A phenylalanine in a helix of the target, a bacterial DUF4411 family protein, stands at the centre of this site, next to an acidic residue and a glycine-led loop. The binder is a nanobody, numbered sequentially along its chain. Structures and shifts in binding are all computational predictions, and none has been checked by measurement.

Target: MDLREGPSTRIDLEEDVDVDLLRRVIEEGYARDLTDQEIEIIGRDPFLISHALKSPDQRCVVTAEISKPSKQRANRKVPDVCNDFGIRPMDSF

Starting design: QVQLQESGGGLVQAGGSLRLSCAASGRTDSLKFMGWFRQAPGKEREFVAAVNLKIDYPYYADSVKGRFTISRDNAKNTVFLQMNSLKPEDTAVYYCAGSLSGPYSSSEEGYDYWGKGTQVTVSS

At the start, the binder's CDR2 residues N52, K54 and I55 gather around target F85, while Y57 and Y59 reach target L21 and P56, respectively. CDR1 touches target N83 and G86. In CDR3, P103 meets target R88, and Y104 lies against target P56 and D57 while hydrogen bonding to G86, backbone to backbone.

Round 1 makes K54→S in CDR2, and predicted affinity decreases sharply. The lysine rests against target E28 and F85, and the variant cannot be placed reliably. In this setting, serine may be too short to replace that support. The starting sequence remains the working design.

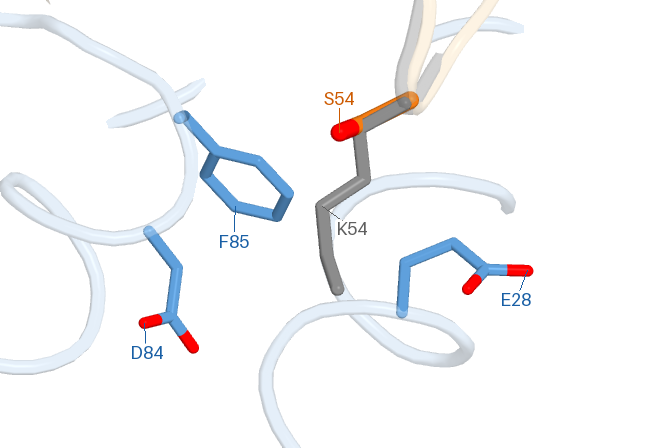
K54→S overlaid on the earlier pose near target E28, D84 and F85, with the old side chain gray, the new one orange and target residues blue. These views use one predicted model apiece and draw its polar contacts as dashes; the text counts only contacts that most of the models share.

Round 2 makes N52→T + K54→S, a predicted gain that becomes the working design. The binder shifts. Where N52 bonded to the backbone of target F85, T52 bonds to that of D84 and nestles against both residues, and S54 hydrogen bonds to D84. Binder I55 trades target R24 and L53 for D84, Y57 picks up those two, and K32 loses its bond to target N83. Since serine alone fares badly, its value seems to depend on the threonine.

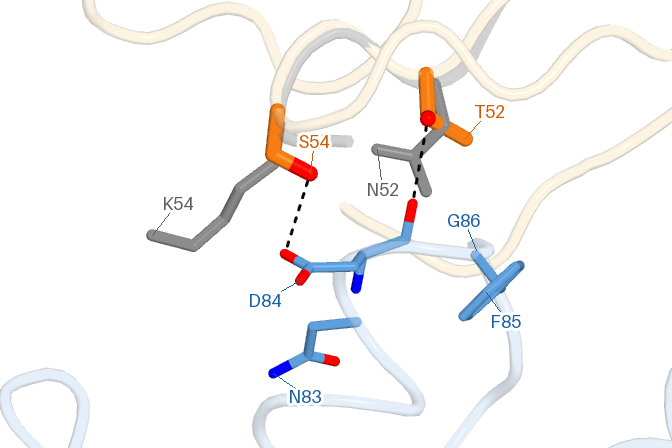
N52→T + K54→S by target N83, D84, F85 and G86, with the old binder laid onto the new pose.

Round 3, Y104→L in CDR3, is far inferior by the score and is dropped. Leucine keeps the backbone bond to target G86 but loses P56 and D57. The ring's reach to that second loop probably matters.

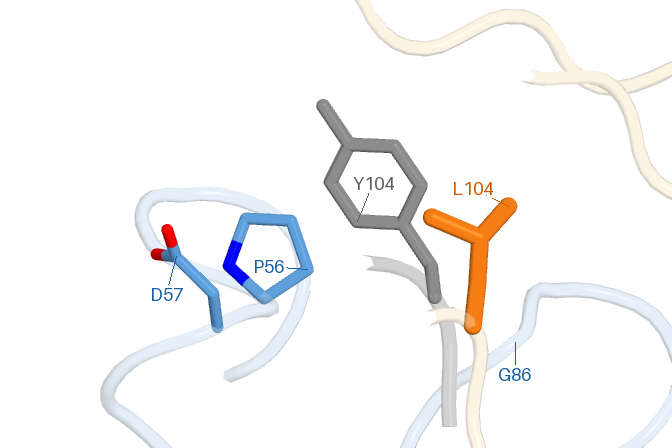
Y104→L with target P56, D57 and G86.

Round 4 combines T52→I + L53→W + S105→T. The predicted effect is strongly negative, with no dependable binding arrangement, so none is kept. Isoleucine lacks the hydroxyl of T52, which sits at target D84. Binder L53 has no lasting contact beforehand and S105 only grazes target D57, but the blame cannot be assigned.

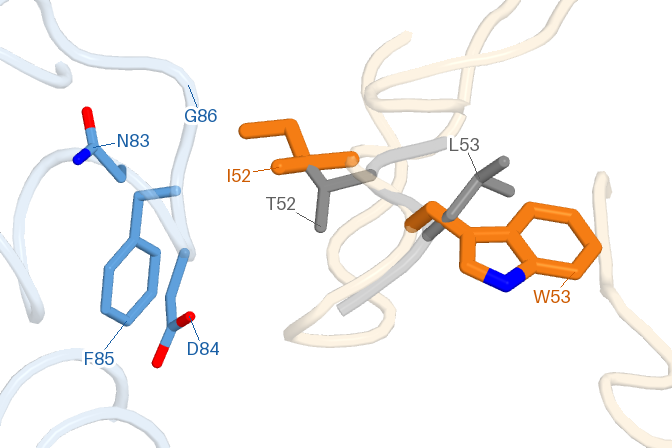
T52→I + L53→W overlaid on the earlier pose near target N83, D84, F85 and G86.

With T52→L + Y59→S + Y104→Q, round 5 is much less likely to bind, by the model, and is set aside. No clear placement emerges. All three replaced residues hydrogen bond to the target's backbone (at D84, F85 and G86, respectively), and both tyrosines touch its P56, so several supports are disturbed at once.

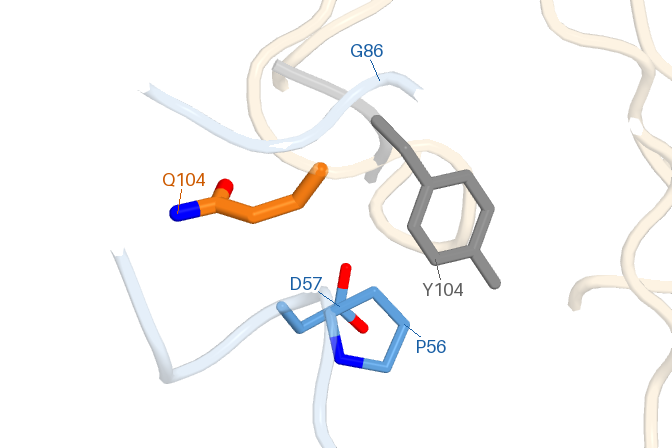
Y104→Q overlaid on the earlier pose near target P56, D57 and G86.

Round 6 tries Y57→W in CDR2, for a large predicted loss. The tyrosine fits among target R24, L53 and F85, where the larger indole may lack room. The variant's position is uncertain, and tyrosine stays.

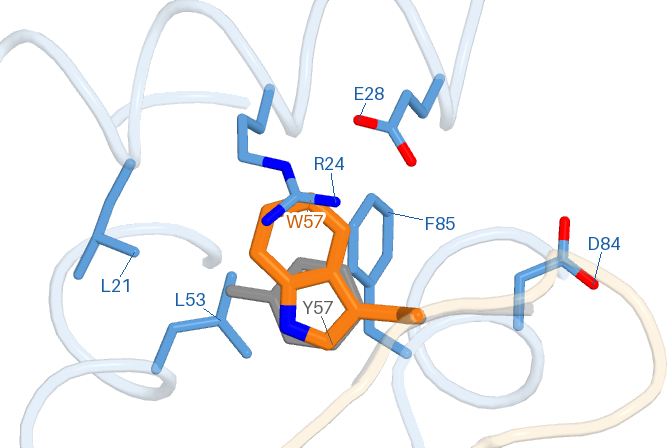
Y57→W overlaid on the earlier pose near target R24, L53 and F85.

In round 7, F33→L + S54→T + Y104→R, predicted affinity falls steeply and the set is discarded. The model finds no trustworthy fit. The changes remove two rings beside target G86 and add a methyl to the binder's contact with D84, and their effects cannot be separated.

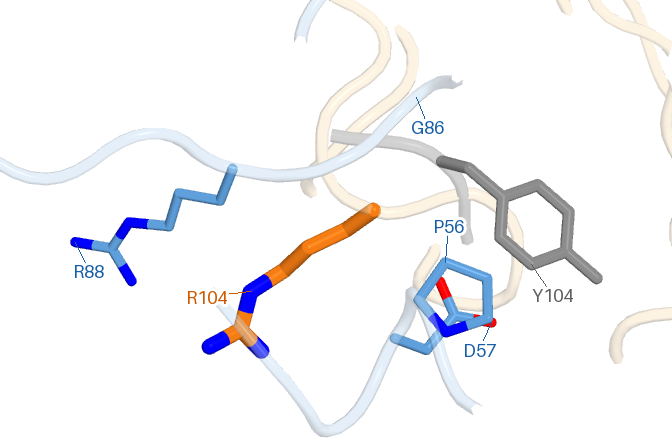
Y104→R with target P56, D57, G86 and R88.

Round 8 makes G102→H in CDR3, and predicted affinity increases. Glycine has no stable contact, whereas histidine leans on target N83. A polar ring plausibly suits that amide, and H102 joins the working design.

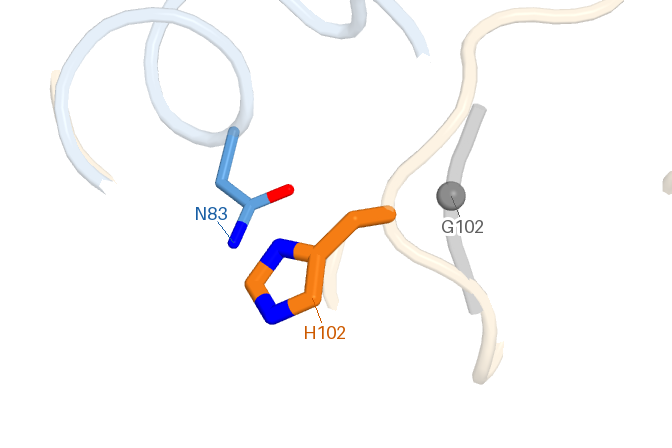
G102→H with target N83.

Round 9, H102→V + S106→I, brings a heavy predicted loss and is not retained. Hydrophobic branches replace the ring at target N83 and the serine that hydrogen bonds to target D57. Either could explain why the complex is no longer modelled with confidence.

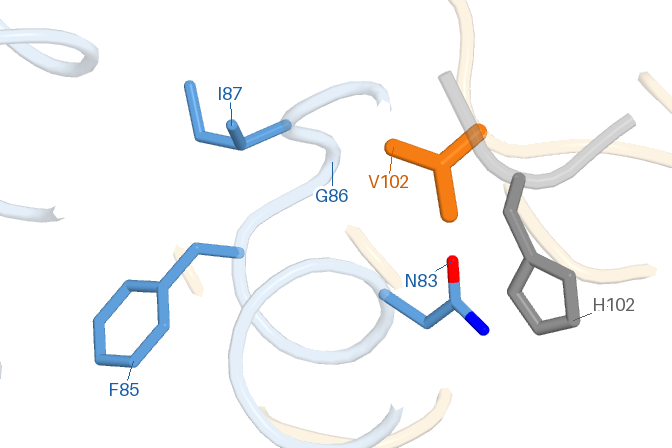
H102→V overlaid on the earlier pose near target N83, F85, G86 and I87.

Round 10 tests Y104→Q alone, and by the score it is far inferior. The variant has no settled placement. A flexible amide apparently cannot replace the ring against target P56 and D57, so tyrosine remains.

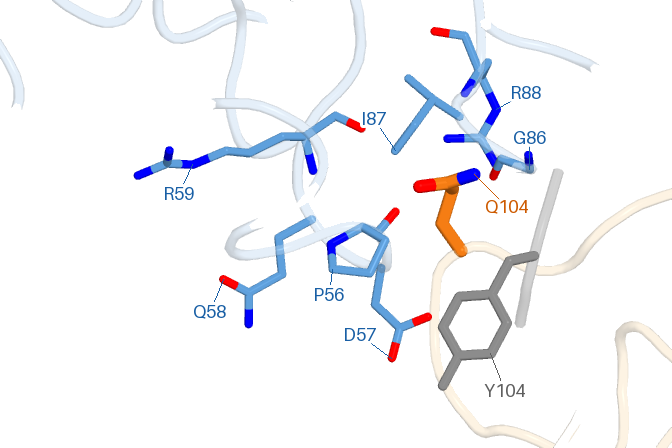
Y104→Q overlaid on the earlier pose near target P56, D57, G86 and R88.

For round 11, T52→R + P58→L, the predicted effect is strongly negative, and both are left behind. The docking becomes unreliable. Arginine might seem a partner for target D84, but it may overfill the threonine's space. Binder P58 only brushes target R24, though losing it could reshape CDR2.

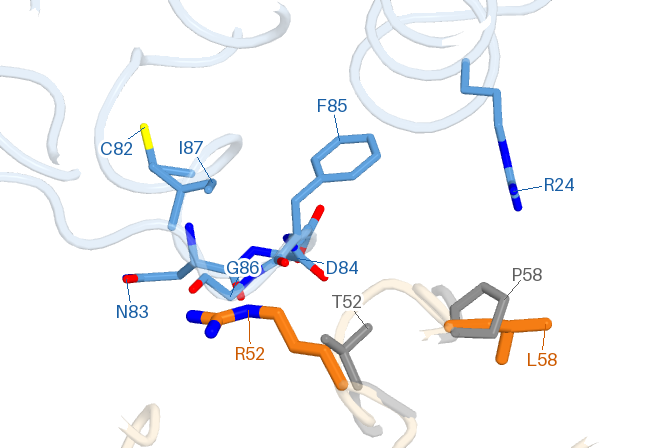
T52→R + P58→L overlaid on the earlier pose near target R24, D84 and F85.

Round 12 makes P103→Y in CDR3, and predicted affinity is about level. Tyrosine keeps the contact with target R88 and adds P89, yet the extra surface brings no evident benefit. The working design keeps proline.

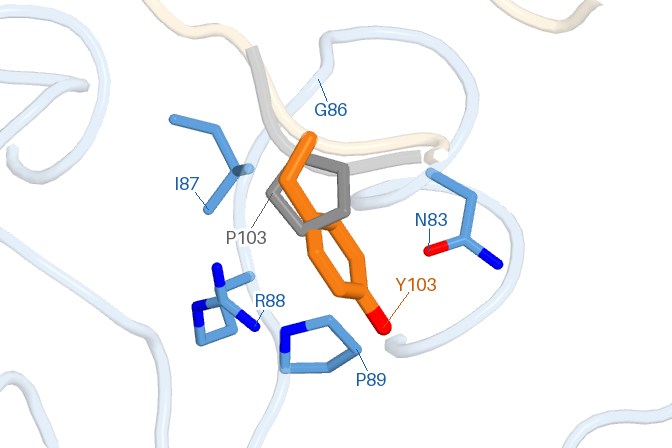
P103→Y with target R88 and P89.

Round 13, D56→G + P103→G + S106→P, is superior by the score and becomes the working design. Binder position 56 has no regular contact before or after. G103 only skims target G86 and R88, P106 rests on target D57 in place of serine's hydrogen bond, and the Y104 backbone gains a bond to R88. Moving the proline may let CDR3 settle more closely, but no single change can be credited.

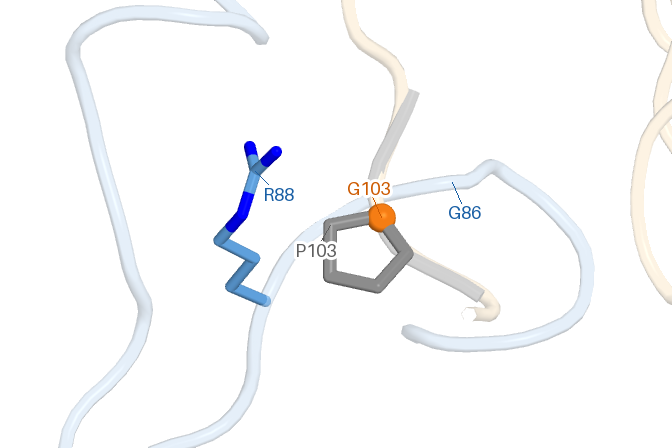
P103→G with target G86 and R88.

Round 14 makes Y57→F + P58→A + L100→S, with an essentially neutral predicted effect, and is not carried forward. Phenylalanine keeps target R24, L53 and F85, suggesting that the ring counts for more than the hydroxyl. A58 gives up a faint contact with R24, and position 100 stays off the interface.

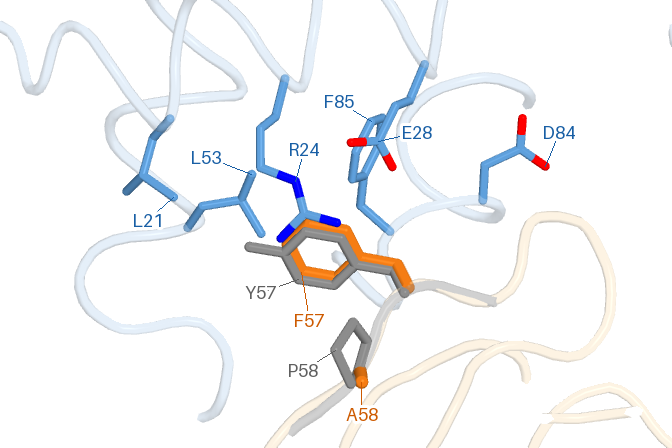
Y57→F + P58→A with target R24, L53 and F85.

In round 15, Y57→F + H102→Y + Y104→L makes the binder far less likely to bind, by the model, and is dropped. The pose moves. F57 holds its contacts and Y102 adds target P89 to N83, but L104 loses target P56, D57 and the bond to R88. Given round 3, leucine is the likeliest cause.

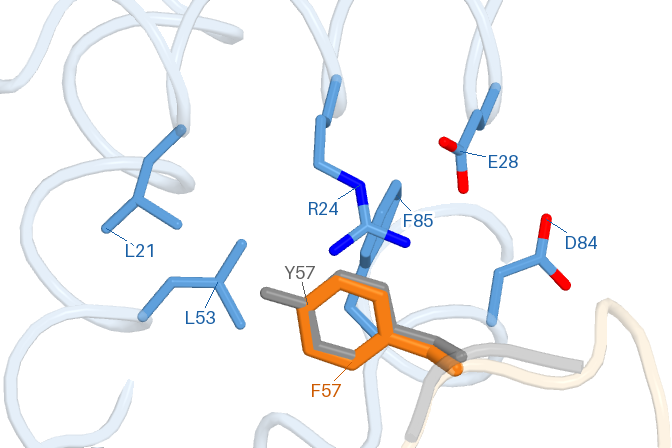
Y57→F with target R24, L53 and F85.

Round 16, Y104→V, is a predicted loss, and the working design stands. Valine keeps the bond to target G86 but gives up P56, D57 and R88, again pointing to the ring's reach. Binder H102 moves from target N83 to P89, and S54 sits closer against D84. The contacts do not explain why this loss is milder than leucine's.

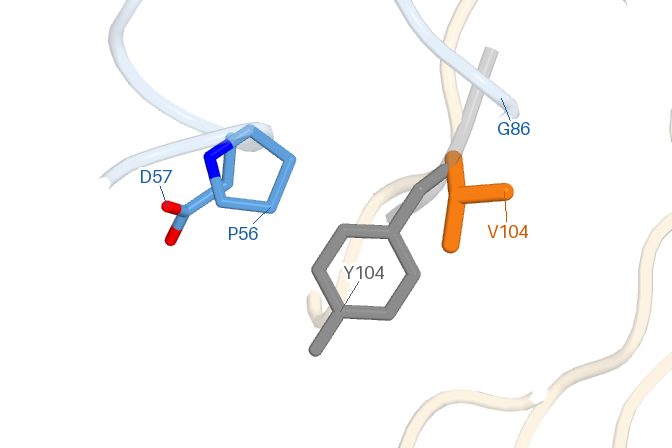
Y104→V with target P56, D57 and G86.

Round 17 makes I55→K in CDR2, and predicted affinity decreases greatly. Lysine reaches target E28 and keeps D84, but leaves F85 and brings its positive charge near target R76. Binder Y104 also loses its bond to R88, while H102 gains target P89. Lost hydrophobic contact and repulsion probably outweigh the acidic neighbours, and isoleucine stays.

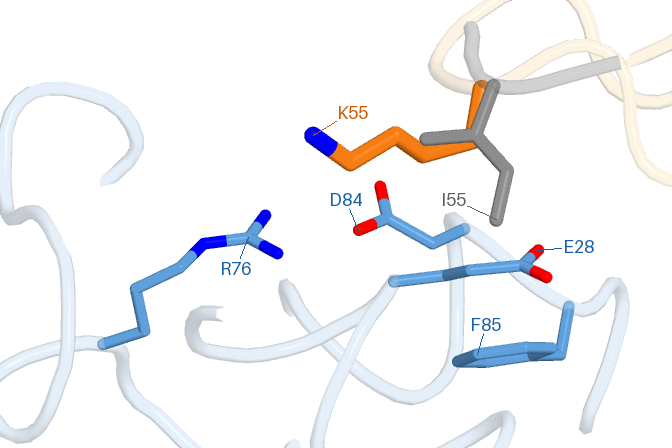
I55→K with target E28, R76, D84 and F85.

Round 18, F33→Y + Y57→L + Y104→S, ends in a large predicted loss and is rejected. No credible complex emerges. Binder F33 has only a glancing contact with target G86, so stripping the rings that face target F85 and P56 is the more plausible cause.

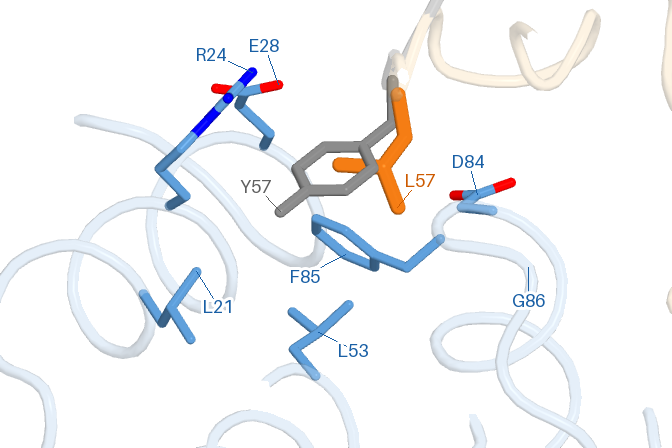
Y57→L overlaid on the earlier pose near target R24, L53 and F85.

Round 19 makes I55→Y, which scores as far inferior and is not kept. The variant cannot be positioned with any certainty. Like lysine, tyrosine is longer and more polar than isoleucine, and may fit poorly against target D84 and F85.

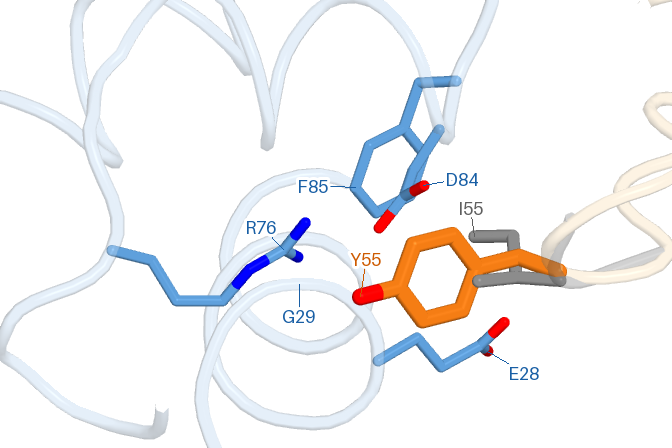
I55→Y overlaid on the earlier pose near target E28, R76, D84 and F85.

The best design is that of round 13, carrying N52→T + K54→S + D56→G + G102→H + P103→G + S106→P. It is far superior to the start by the score, and its predicted interface is confident.

Final design: QVQLQESGGGLVQAGGSLRLSCAASGRTDSLKFMGWFRQAPGKEREFVAAVTLSIGYPYYADSVKGRFTISRDNAKNTVFLQMNSLKPEDTAVYYCAGSLSHGYSPSEEGYDYWGKGTQVTVSS

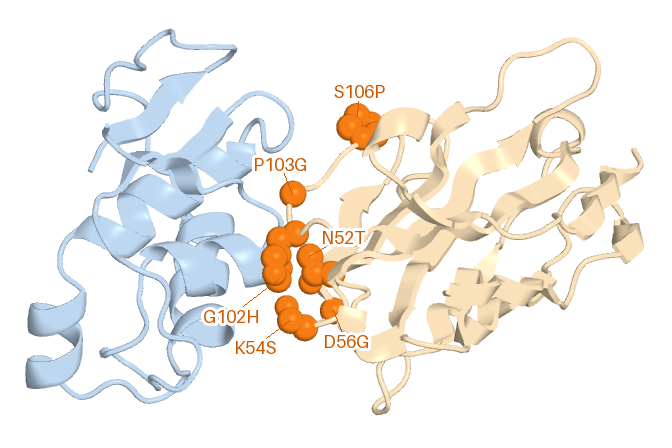
The whole final complex, with the target pale blue, the binder pale orange and side chains that differ from the start as orange spheres.

The predictions favor a binder that grips the target from N83 to R88 and bridges to its P56 and D57. At target D84 they favor small hydroxyl residues, binder T52 and S54 as a pair. Around target F85 they favor compact, hydrophobic I55 and a single aromatic ring at 57, with Y59 bonding to the target's backbone. In CDR3 they favor H102 against target N83 and Y104 spanning the two target loops, with G103 and P106 supported only as part of a set with G56. They disfavor non-aromatic replacements at 104, tryptophan at 57, lysine or tyrosine at 55 and, on the evidence of combined changes only, larger side chains at 52.